Q: The target is a 2OG-Fe(II) oxygenase from Nocardia: MGKHSLRSESRPFVRYADLRGLMRLFAAQRFVHLPGLIGPDQAEYLLHSTEGRARRRVRCGLENVSWEEQDLVAGDPGYEFYRHPKLTTMIQALAEPVTIDSLMCWTSRYGPGEYINPHRDRAGTVQVLVCLESVSSRDHGGSLVVAGVELFLRAGDAIVFDATRLEHSTTPLVASIAEPMPARTVLVGRYYT

The starting design is a 63-residue minibinder: VYMFVDLRREVKKLDPGVSKELEKILEKVEEKLAKKVKDEEERQKIIEKLFELVEEIKKEEKK

In silico complex, binder last:
Amino acid sequence: MGKHSLRSESRPFVRYADLRGLMRLFAAQRFVHLPGLIGPDQAEYLLHSTEGRARRRVRCGLENVSWEEQDLVAGDPGYEFYRHPKLTTMIQALAEPVTIDSLMCWTSRYGPGEYINPHRDRAGTVQVLVCLESVSSRDHGGSLVVAGVELFLRAGDAIVFDATRLEHSTTPLVASIAEPMPARTVLVGRYYT
Amino acid sequence: VYMFVDLRREVKKLDPGVSKELEKILEKVEEKLAKKVKDEEERQKIIEKLFELVEEIKKEEKK
């Protein structure tokens, strides 16, 4: 059982050679956009690895939002992805001087018309979103907006950001004749001190 | 602006028995906030206090 699942030797993992540059960018703006952090095949693997888990409808009338989530735990491929040394080494460097202690991991899936309002998170030191599933173009919604910057993530793209400091939201998904049932799925890792 | 949905997510980090009971209480709190507290700034102050309470419980559980 030692050479399967999310190990780097069994899945593509885009190497980031300029860690110092990422640290400077994160220090300046508190987010970094990581296009192609994983390959499309790995994004598809991670997406399908959750197919057996029940999706829970997250709904709040106070905030007028609704989407689906799946909580992941240690041993799940998506959880172990966020425990991978190459990723955690980068995250700990970006988080300096704070030491990362723990992780909460889940998926969020948005369907037609769904979104999240502009907000800041109250907890977590650094948050990572990896897009597992996306619509064909930003014309169908599903962009992440972080600190006023619109980022359209495709499968395998990621963002690392300070969600407690940066206001963020998503744009509503738009159904069309070409995509009548649009979906956006992100794998979320919230790292804690 | 903090979101009530994120408060429920942080509650899941608590011990399962405590988490389950707090989720039930938070469903009632959500209903009351929607009906009784129309001012957004007042709602935010209450949500912030709830986050502080959850954080205190997390700290006590780590002792």
């Amino acid at each position: 059982m030692g050479k399967h699942s999310l190990r780097s030797e069994s899945r593509p993992f885009v190497r980031y050679a300029d860690l110092r540059g990422l640290m400077r960018l994160f220090a300046a703006q508190r987010f970094v956009h990581l296009p192609g952090l994983i390959g499309p095949d790995q994004a598809e693997y991670l997406l399908h690895s959750t197919e057996g888990r029940a999706r829970r409808r997250v709904r709040c009338g106070l905030e007028n939002v609704s989407w689906e989530e799946q909580d992941l735990v240690a041993g799940d491929p998506g959880y172990e992805f966020y425990r991978h040394p190459k990723l955690t080494t980068m995250i700990q460097a970006l988080a300096e001087p704070v030491t990362i202690d723990s992780l909460m991991c889940w998926t969020s899936r948005y369907g037609p018309g769904e979104y999240i309002n502009p907000h800041r998170d109250r907890a977590g030191t650094v948050q990572v979103l990896v897009c597992l599933e996306s619509v064909s173009s930003r014309d169908h919604g599903g962009s992440l907006v972080v600190a006023g910057v619109e980022l359209f993530l495709r499968a395998g793209d990621a963002i690392v950001f300070d969600a407690t400091r940066l206001e963020h939201s998503t744009t509503p998904l738009v159904a069309s004749i070409a995509e009548p049932m649009p979906a956006r799925t992100v794998l979320v890792g919230r790292y804690y001190t | 602006v903090y979101m009530f949905v994120d408060l429920r997510r942080e509650v899941k980090k608590l011990d399962p028995g405590v988490s389950k009971e707090l989720e039930k209480i938070l469903e009632k709190v959500e209903e009351k906030l929607a009906k009784k507290v129309k001012d957004e700034e007042e709602r935010q102050k209450i949500i912030e206090k709830l986050f502080e309470l959850v954080e205190e419980i997390k700290k006590e559980e780590k002792k």

Where do they meet?

A: The binder's opening loop and first helix lie across target strands bearing Trp67, Met104, Trp106 and Arg190. Its other helices reach target loops at Leu62 and Arg122. All structures and outcomes here are computed, not measured. Changes are always in the binder; residues numbered 56 or higher are the target's unless stated otherwise.

Q: The first candidate changes phenylalanine 4 to tyrosine and lysine 12 to serine. Phe4 packs against Cys60 and Leu62; Lys12 forms a salt bridge with Asp71, near Arg56. Does this compromise predicted binding?

A: Yes, so the starting design remains the parent sequence. Tyr4 loses Cys60, and Ser12 gives up the salt bridge and only grazes Met104. Either loss could be responsible.

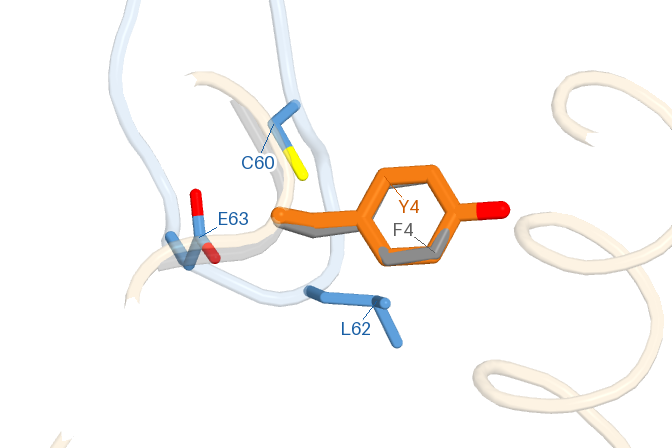
Phenylalanine 4 to tyrosine beside Cys60, Leu62 and Glu63, with the old side chain gray, the new one orange and target residues blue. These views use one predicted model apiece and draw its polar contacts as dashes; the discussion ignores those that don't recur across predictions.

Q: Methionine 3 to serine replaces a loop residue resting against Glu63, Val65, Ile116 and His119. True or false: predicted binding weakens.

A: False; it improves, and this becomes the parent sequence. Ser3 hydrogen-bonds to Glu63 and still touches His119, while the binder's Asp6 and Glu48 gain interactions with Arg122. A compact polar residue may let the loop settle better.

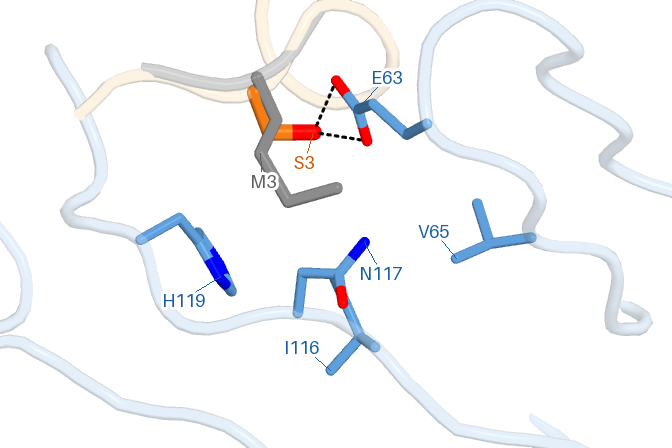
Methionine 3 to serine, with Glu63, Val65, Ile116 and His119.

Q: Take lysine 12 to leucine with phenylalanine 51 to methionine. Lys12 pairs with Asp71, and Phe51 lies against Arg122. What happens to complex formation?

A: It is predicted to be strongly disfavoured. No reliable bound arrangement emerges, so contacts cannot explain the result or apportion blame.

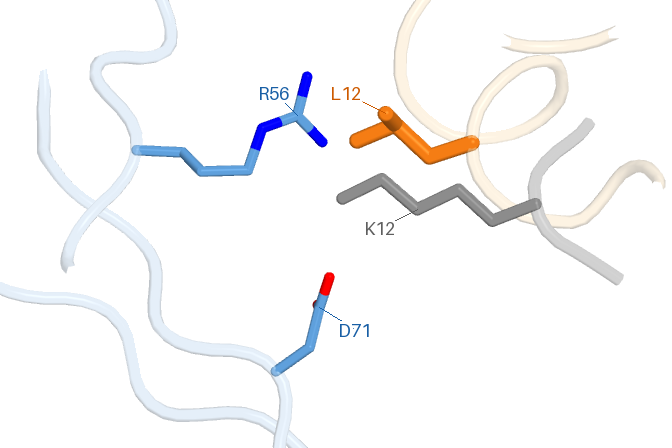
Lysine 12 to leucine, with Arg56 and Asp71.

Q: Next come valine 5 to lysine and leucine 33 to isoleucine. Val5 nestles among Val58, Cys60 and Trp67; Leu33 touches Leu62. The predicted effect?

A: Negative, and heavily so. The binder's placement is again uncertain. A charge in Val5's nonpolar surroundings could be costly, but this pair alone cannot establish that.

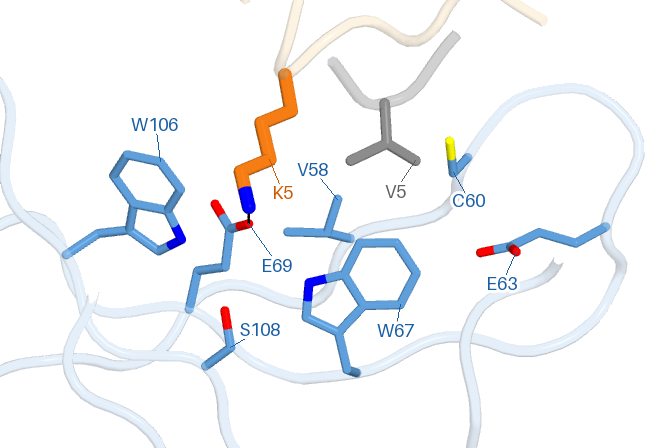
Valine 5 to lysine, with Val58, Cys60 and Trp67 among the surrounding residues.

Q: Lysine 12 to glutamate reverses the charge between Asp71 and Arg56. Your verdict?

A: Unfavourable; predicted binding goes down. Glu12 forms a salt bridge with Arg56 but sits near the like-charged Asp71. The pairing with Asp71 appears to be the more valuable one.

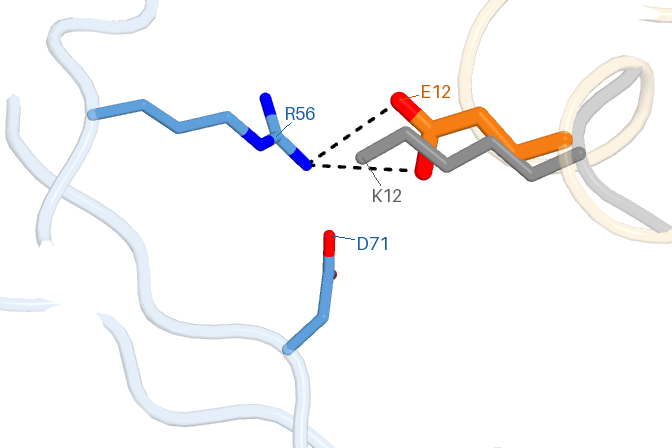
Lysine 12 to glutamate, with Arg56 and Asp71.

Q: Another candidate has lysine 13 to glutamine and leucine 33 to alanine. Lys13 lies on Met104 and Tyr192, Leu33 on Leu62. Is it worth pursuing?

A: Not for predicted binding, which is about unchanged, so the parent sequence stays. Gln13 keeps only Met104, and Ala33 scarcely reaches Leu62. A new hydrogen bond from the binder's Arg43 to the Leu62 backbone may compensate.

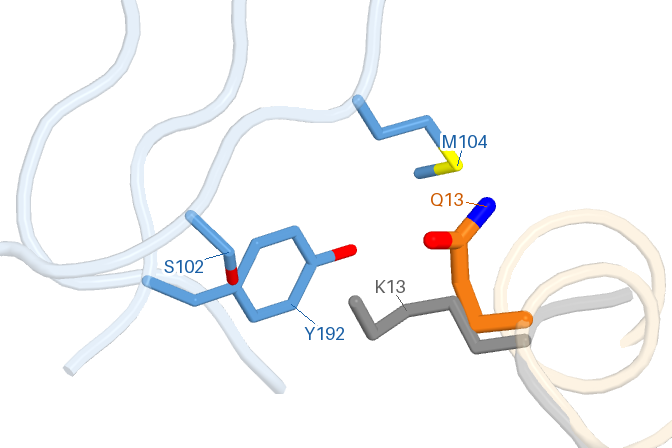
Lysine 13 to glutamine, with Ser102, Met104 and Tyr192.

Q: Does leucine 33 to isoleucine alone, at that Leu62 contact, compromise predicted binding?

A: No, it roughly matches the parent sequence and is not adopted. Ile33 also packs against Leu62. That points to Lys5 as the trouble in the earlier pair.

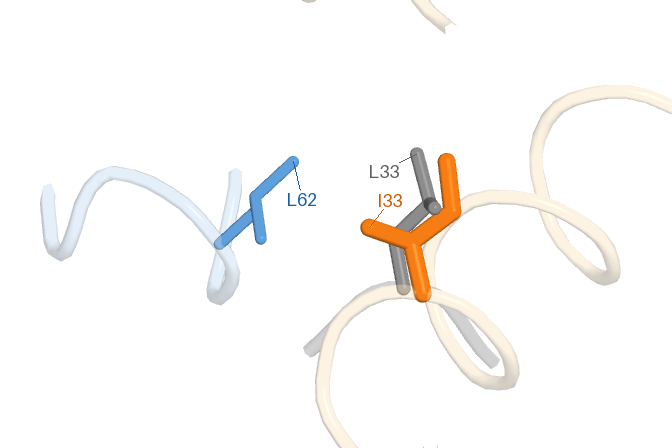
Leucine 33 to isoleucine, with Leu62.

Q: Consider arginine 9 to methionine with glutamate 52 to aspartate. Arg9 pairs with Glu69 and lies over Met104 and Trp106, near Arg190; Glu52 just brushes Arg122. True or false: predicted binding weakens.

A: True, by a wide margin. Met9 keeps the packing but loses the salt bridge. Asp52 pairs with Arg122, while the binder's Glu48 and Glu55 stop doing so. Either disruption could matter.

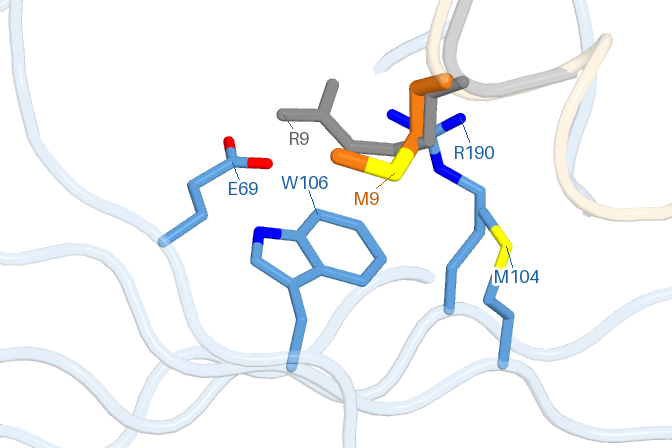
Arginine 9 to methionine, with Glu69, Met104, Trp106 and Arg190.

Q: Now tyrosine 2 to glutamate and phenylalanine 4 to arginine. Tyr2 rests on Asp121 and Arg122; Phe4 meets Leu62 and bonds to Glu63 through its backbone. Predict the outcome for complex formation.

A: It is predicted to be strongly disfavoured. The binder shifts: Glu2 moves to Trp67, Ile116 and His119, and Arg4 bonds to the Arg59 backbone. The binder's Val1 and Ser3 lose their hydrogen bonds, suggesting that one or both rings help position this end.

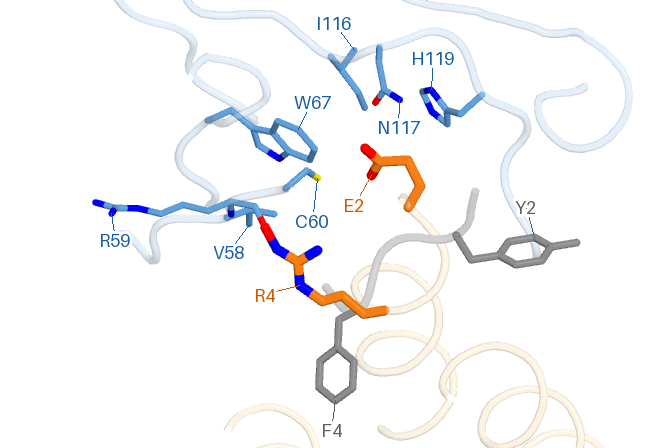
Tyrosine 2 to glutamate and phenylalanine 4 to arginine, with the old binder laid onto the new pose near Arg59, Trp67, Ile116 and His119.

Q: What about lysine 13 to arginine with alanine 34 to leucine? Lys13 contacts Met104 and Tyr192, while Ala34 hardly reaches Leu62. A verdict on the predicted effect?

A: Positive. Both changes join Ser3 in the parent sequence. Arg13 keeps the same partners, and Leu34 packs against Leu62. Fuller nonpolar contact is a plausible reason, though neither change is seen alone.

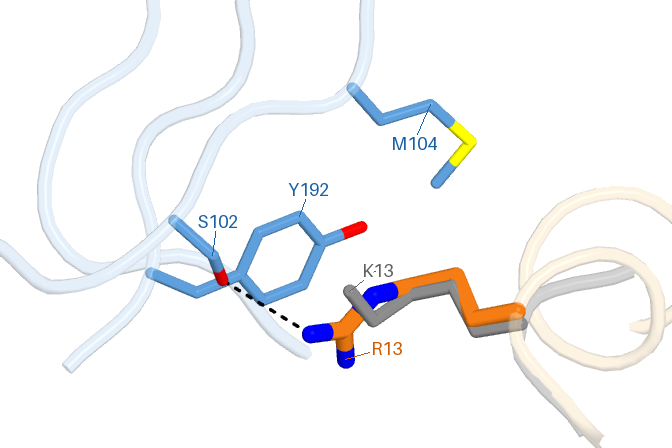
Lysine 13 to arginine, with Ser102, Met104 and Tyr192.

Q: Phenylalanine 51 to leucine replaces the ring lying against Arg122. What is the verdict?

A: Neutral; predicted binding is essentially flat, and Phe51 stays. Leu51 also packs on Arg122, so a ring seems unnecessary. New salt bridges, binder Glu52 to Arg122 and binder Lys62 to Asp101, bring no net gain.

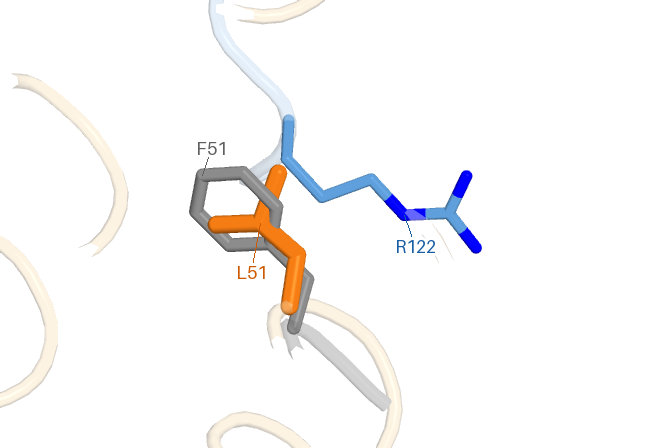
Phenylalanine 51 to leucine, with Arg122.

Q: Is tyrosine 2 to valine, where the ring spans Asp121 and Arg122, worth pursuing?

A: No, it is predicted to bind far worse. Val2 retains only Arg122. A short, branched side chain probably cannot cover this loop as tyrosine does.

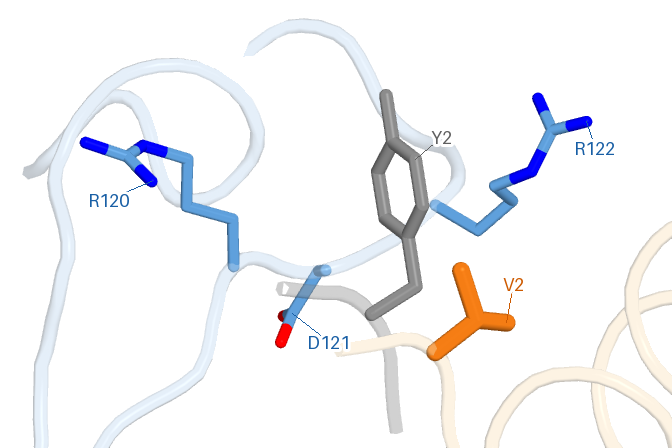
Tyrosine 2 to valine, with Arg120, Asp121 and Arg122.

Q: Take aspartate 6 to isoleucine and glutamate 48 to valine. Asp6 pairs with Arg190 and bonds to the Arg122 backbone, though it sits against the like-charged Asp121. Glu48 pairs with Arg122. Is predicted binding compromised?

A: Yes, severely. Ile6 touches His119 instead, Val48 has no lasting contact, and the binder's Val1 loses its backbone bond to Arg120. The lost polar links probably outweigh any relief from repulsion.

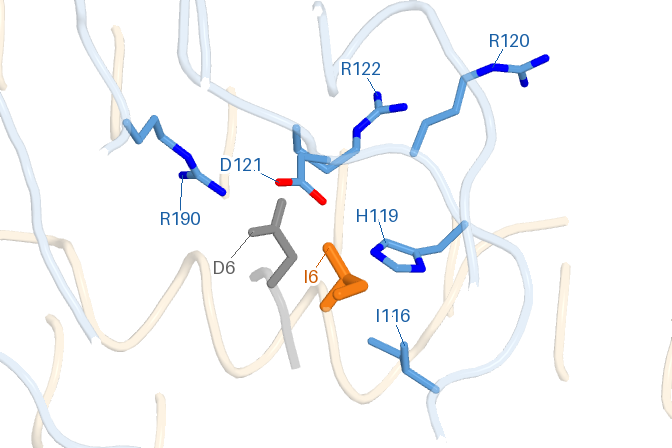
Aspartate 6 to isoleucine, with His119, Asp121, Arg122 and Arg190.

Q: Aspartate 6 to histidine alters that same Arg190 partner, alongside arginine 8 to glutamine. Arg8 bonds to the Arg59 backbone. True or false: predicted binding weakens.

A: True, greatly. His6 touches His119 and bonds to Asp121 but lacks the Arg190 bridge, and Gln8 makes no stable contact. Both Asp6 replacements lose that bridge, hinting at its importance, although each comes with another change.

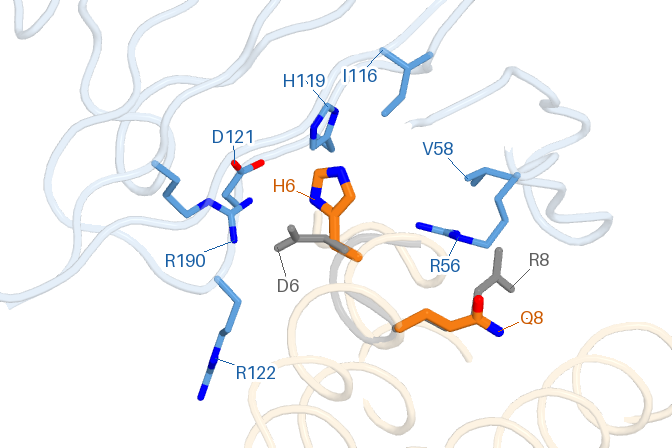
Aspartate 6 to histidine and arginine 8 to glutamine, with Arg56, His119, Asp121 and Arg190.

Q: Combine serine 3 to threonine with phenylalanine 51 to leucine. Ser3 bonds to Glu63 and touches His119; Phe51 meets Arg122. How does complex formation fare?

A: It is predicted to be much less favoured. Thr3 touches Glu63 without the hydrogen bond and loses His119, while Leu51 keeps its contact. Since Leu51 alone is neutral, threonine is the likely cause, perhaps because its extra methyl group displaces the loop.

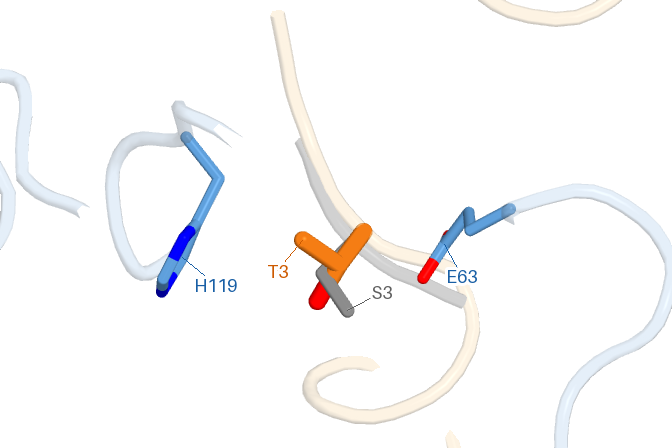
Serine 3 to threonine, with Glu63 and His119.

Q: Serine 3 to aspartate puts a charge at that contact with Glu63 and His119. The predicted effect?

A: Negative. The binder shifts, Asp3 pairs with Arg122, and Val1 loses its bond to Arg120. Repulsion from Glu63 may redirect the loop.

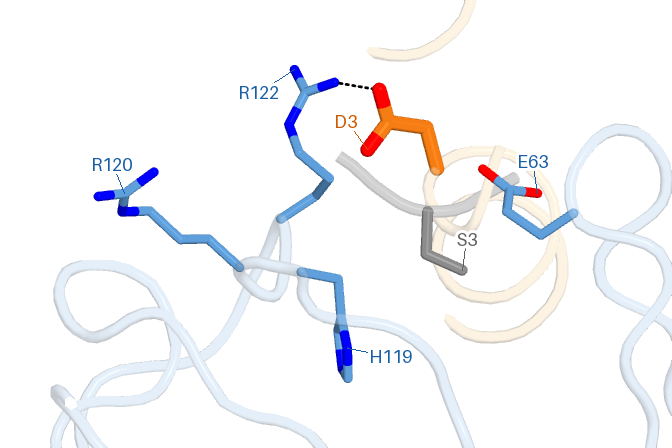
Serine 3 to aspartate, with Glu63, His119, Arg120 and Arg122.

Q: Which design comes out best overall?

A: The one carrying methionine 3 to serine, lysine 13 to arginine and alanine 34 to leucine. It is predicted to bind far better than the start, with a confidently modelled interface.

Its sequence is: VYSFVDLRREVKRLDPGVSKELEKILEKVEEKLLKKVKDEEERQKIIEKLFELVEEIKKEEKK

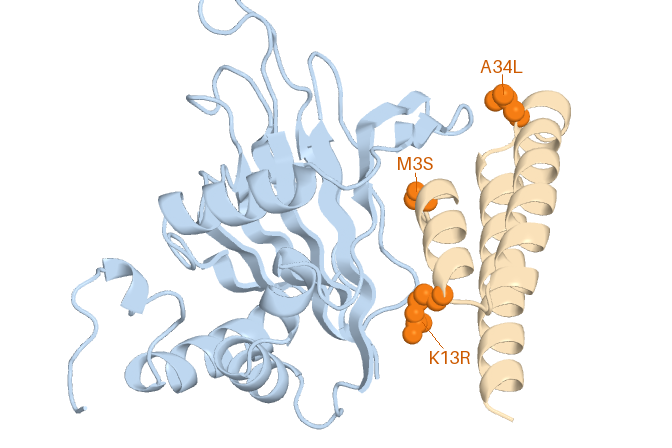
The whole final complex, with the target pale blue, the binder pale orange and the side chains that differ from the start as orange spheres.

Q: What does this target want from a binder?

A: The predictions favour a closely fitted opening loop and first helix. On the binder, that means tyrosine at 2 across Asp121 and Arg122, serine at 3 for Glu63, and nonpolar residues at 4 and 5 around Cys60. Lysine at 12 suits Asp71. Evidence from paired changes also supports aspartate at 6 for Arg190, arginine at 8 for the Arg59 backbone, and arginine at 9 for Glu69 and Trp106. Arg13 over Met104 and Tyr192 is favoured together with Leu34 against Leu62, while positions 33 and 51 tolerate some nonpolar substitutions.

The predictions argue against valine at 2, bulkier or acidic residues at 3, a charge at 5 and charge reversal at 12. Avoid judging a change by a new salt bridge alone, since several candidates gain one and still fare worse.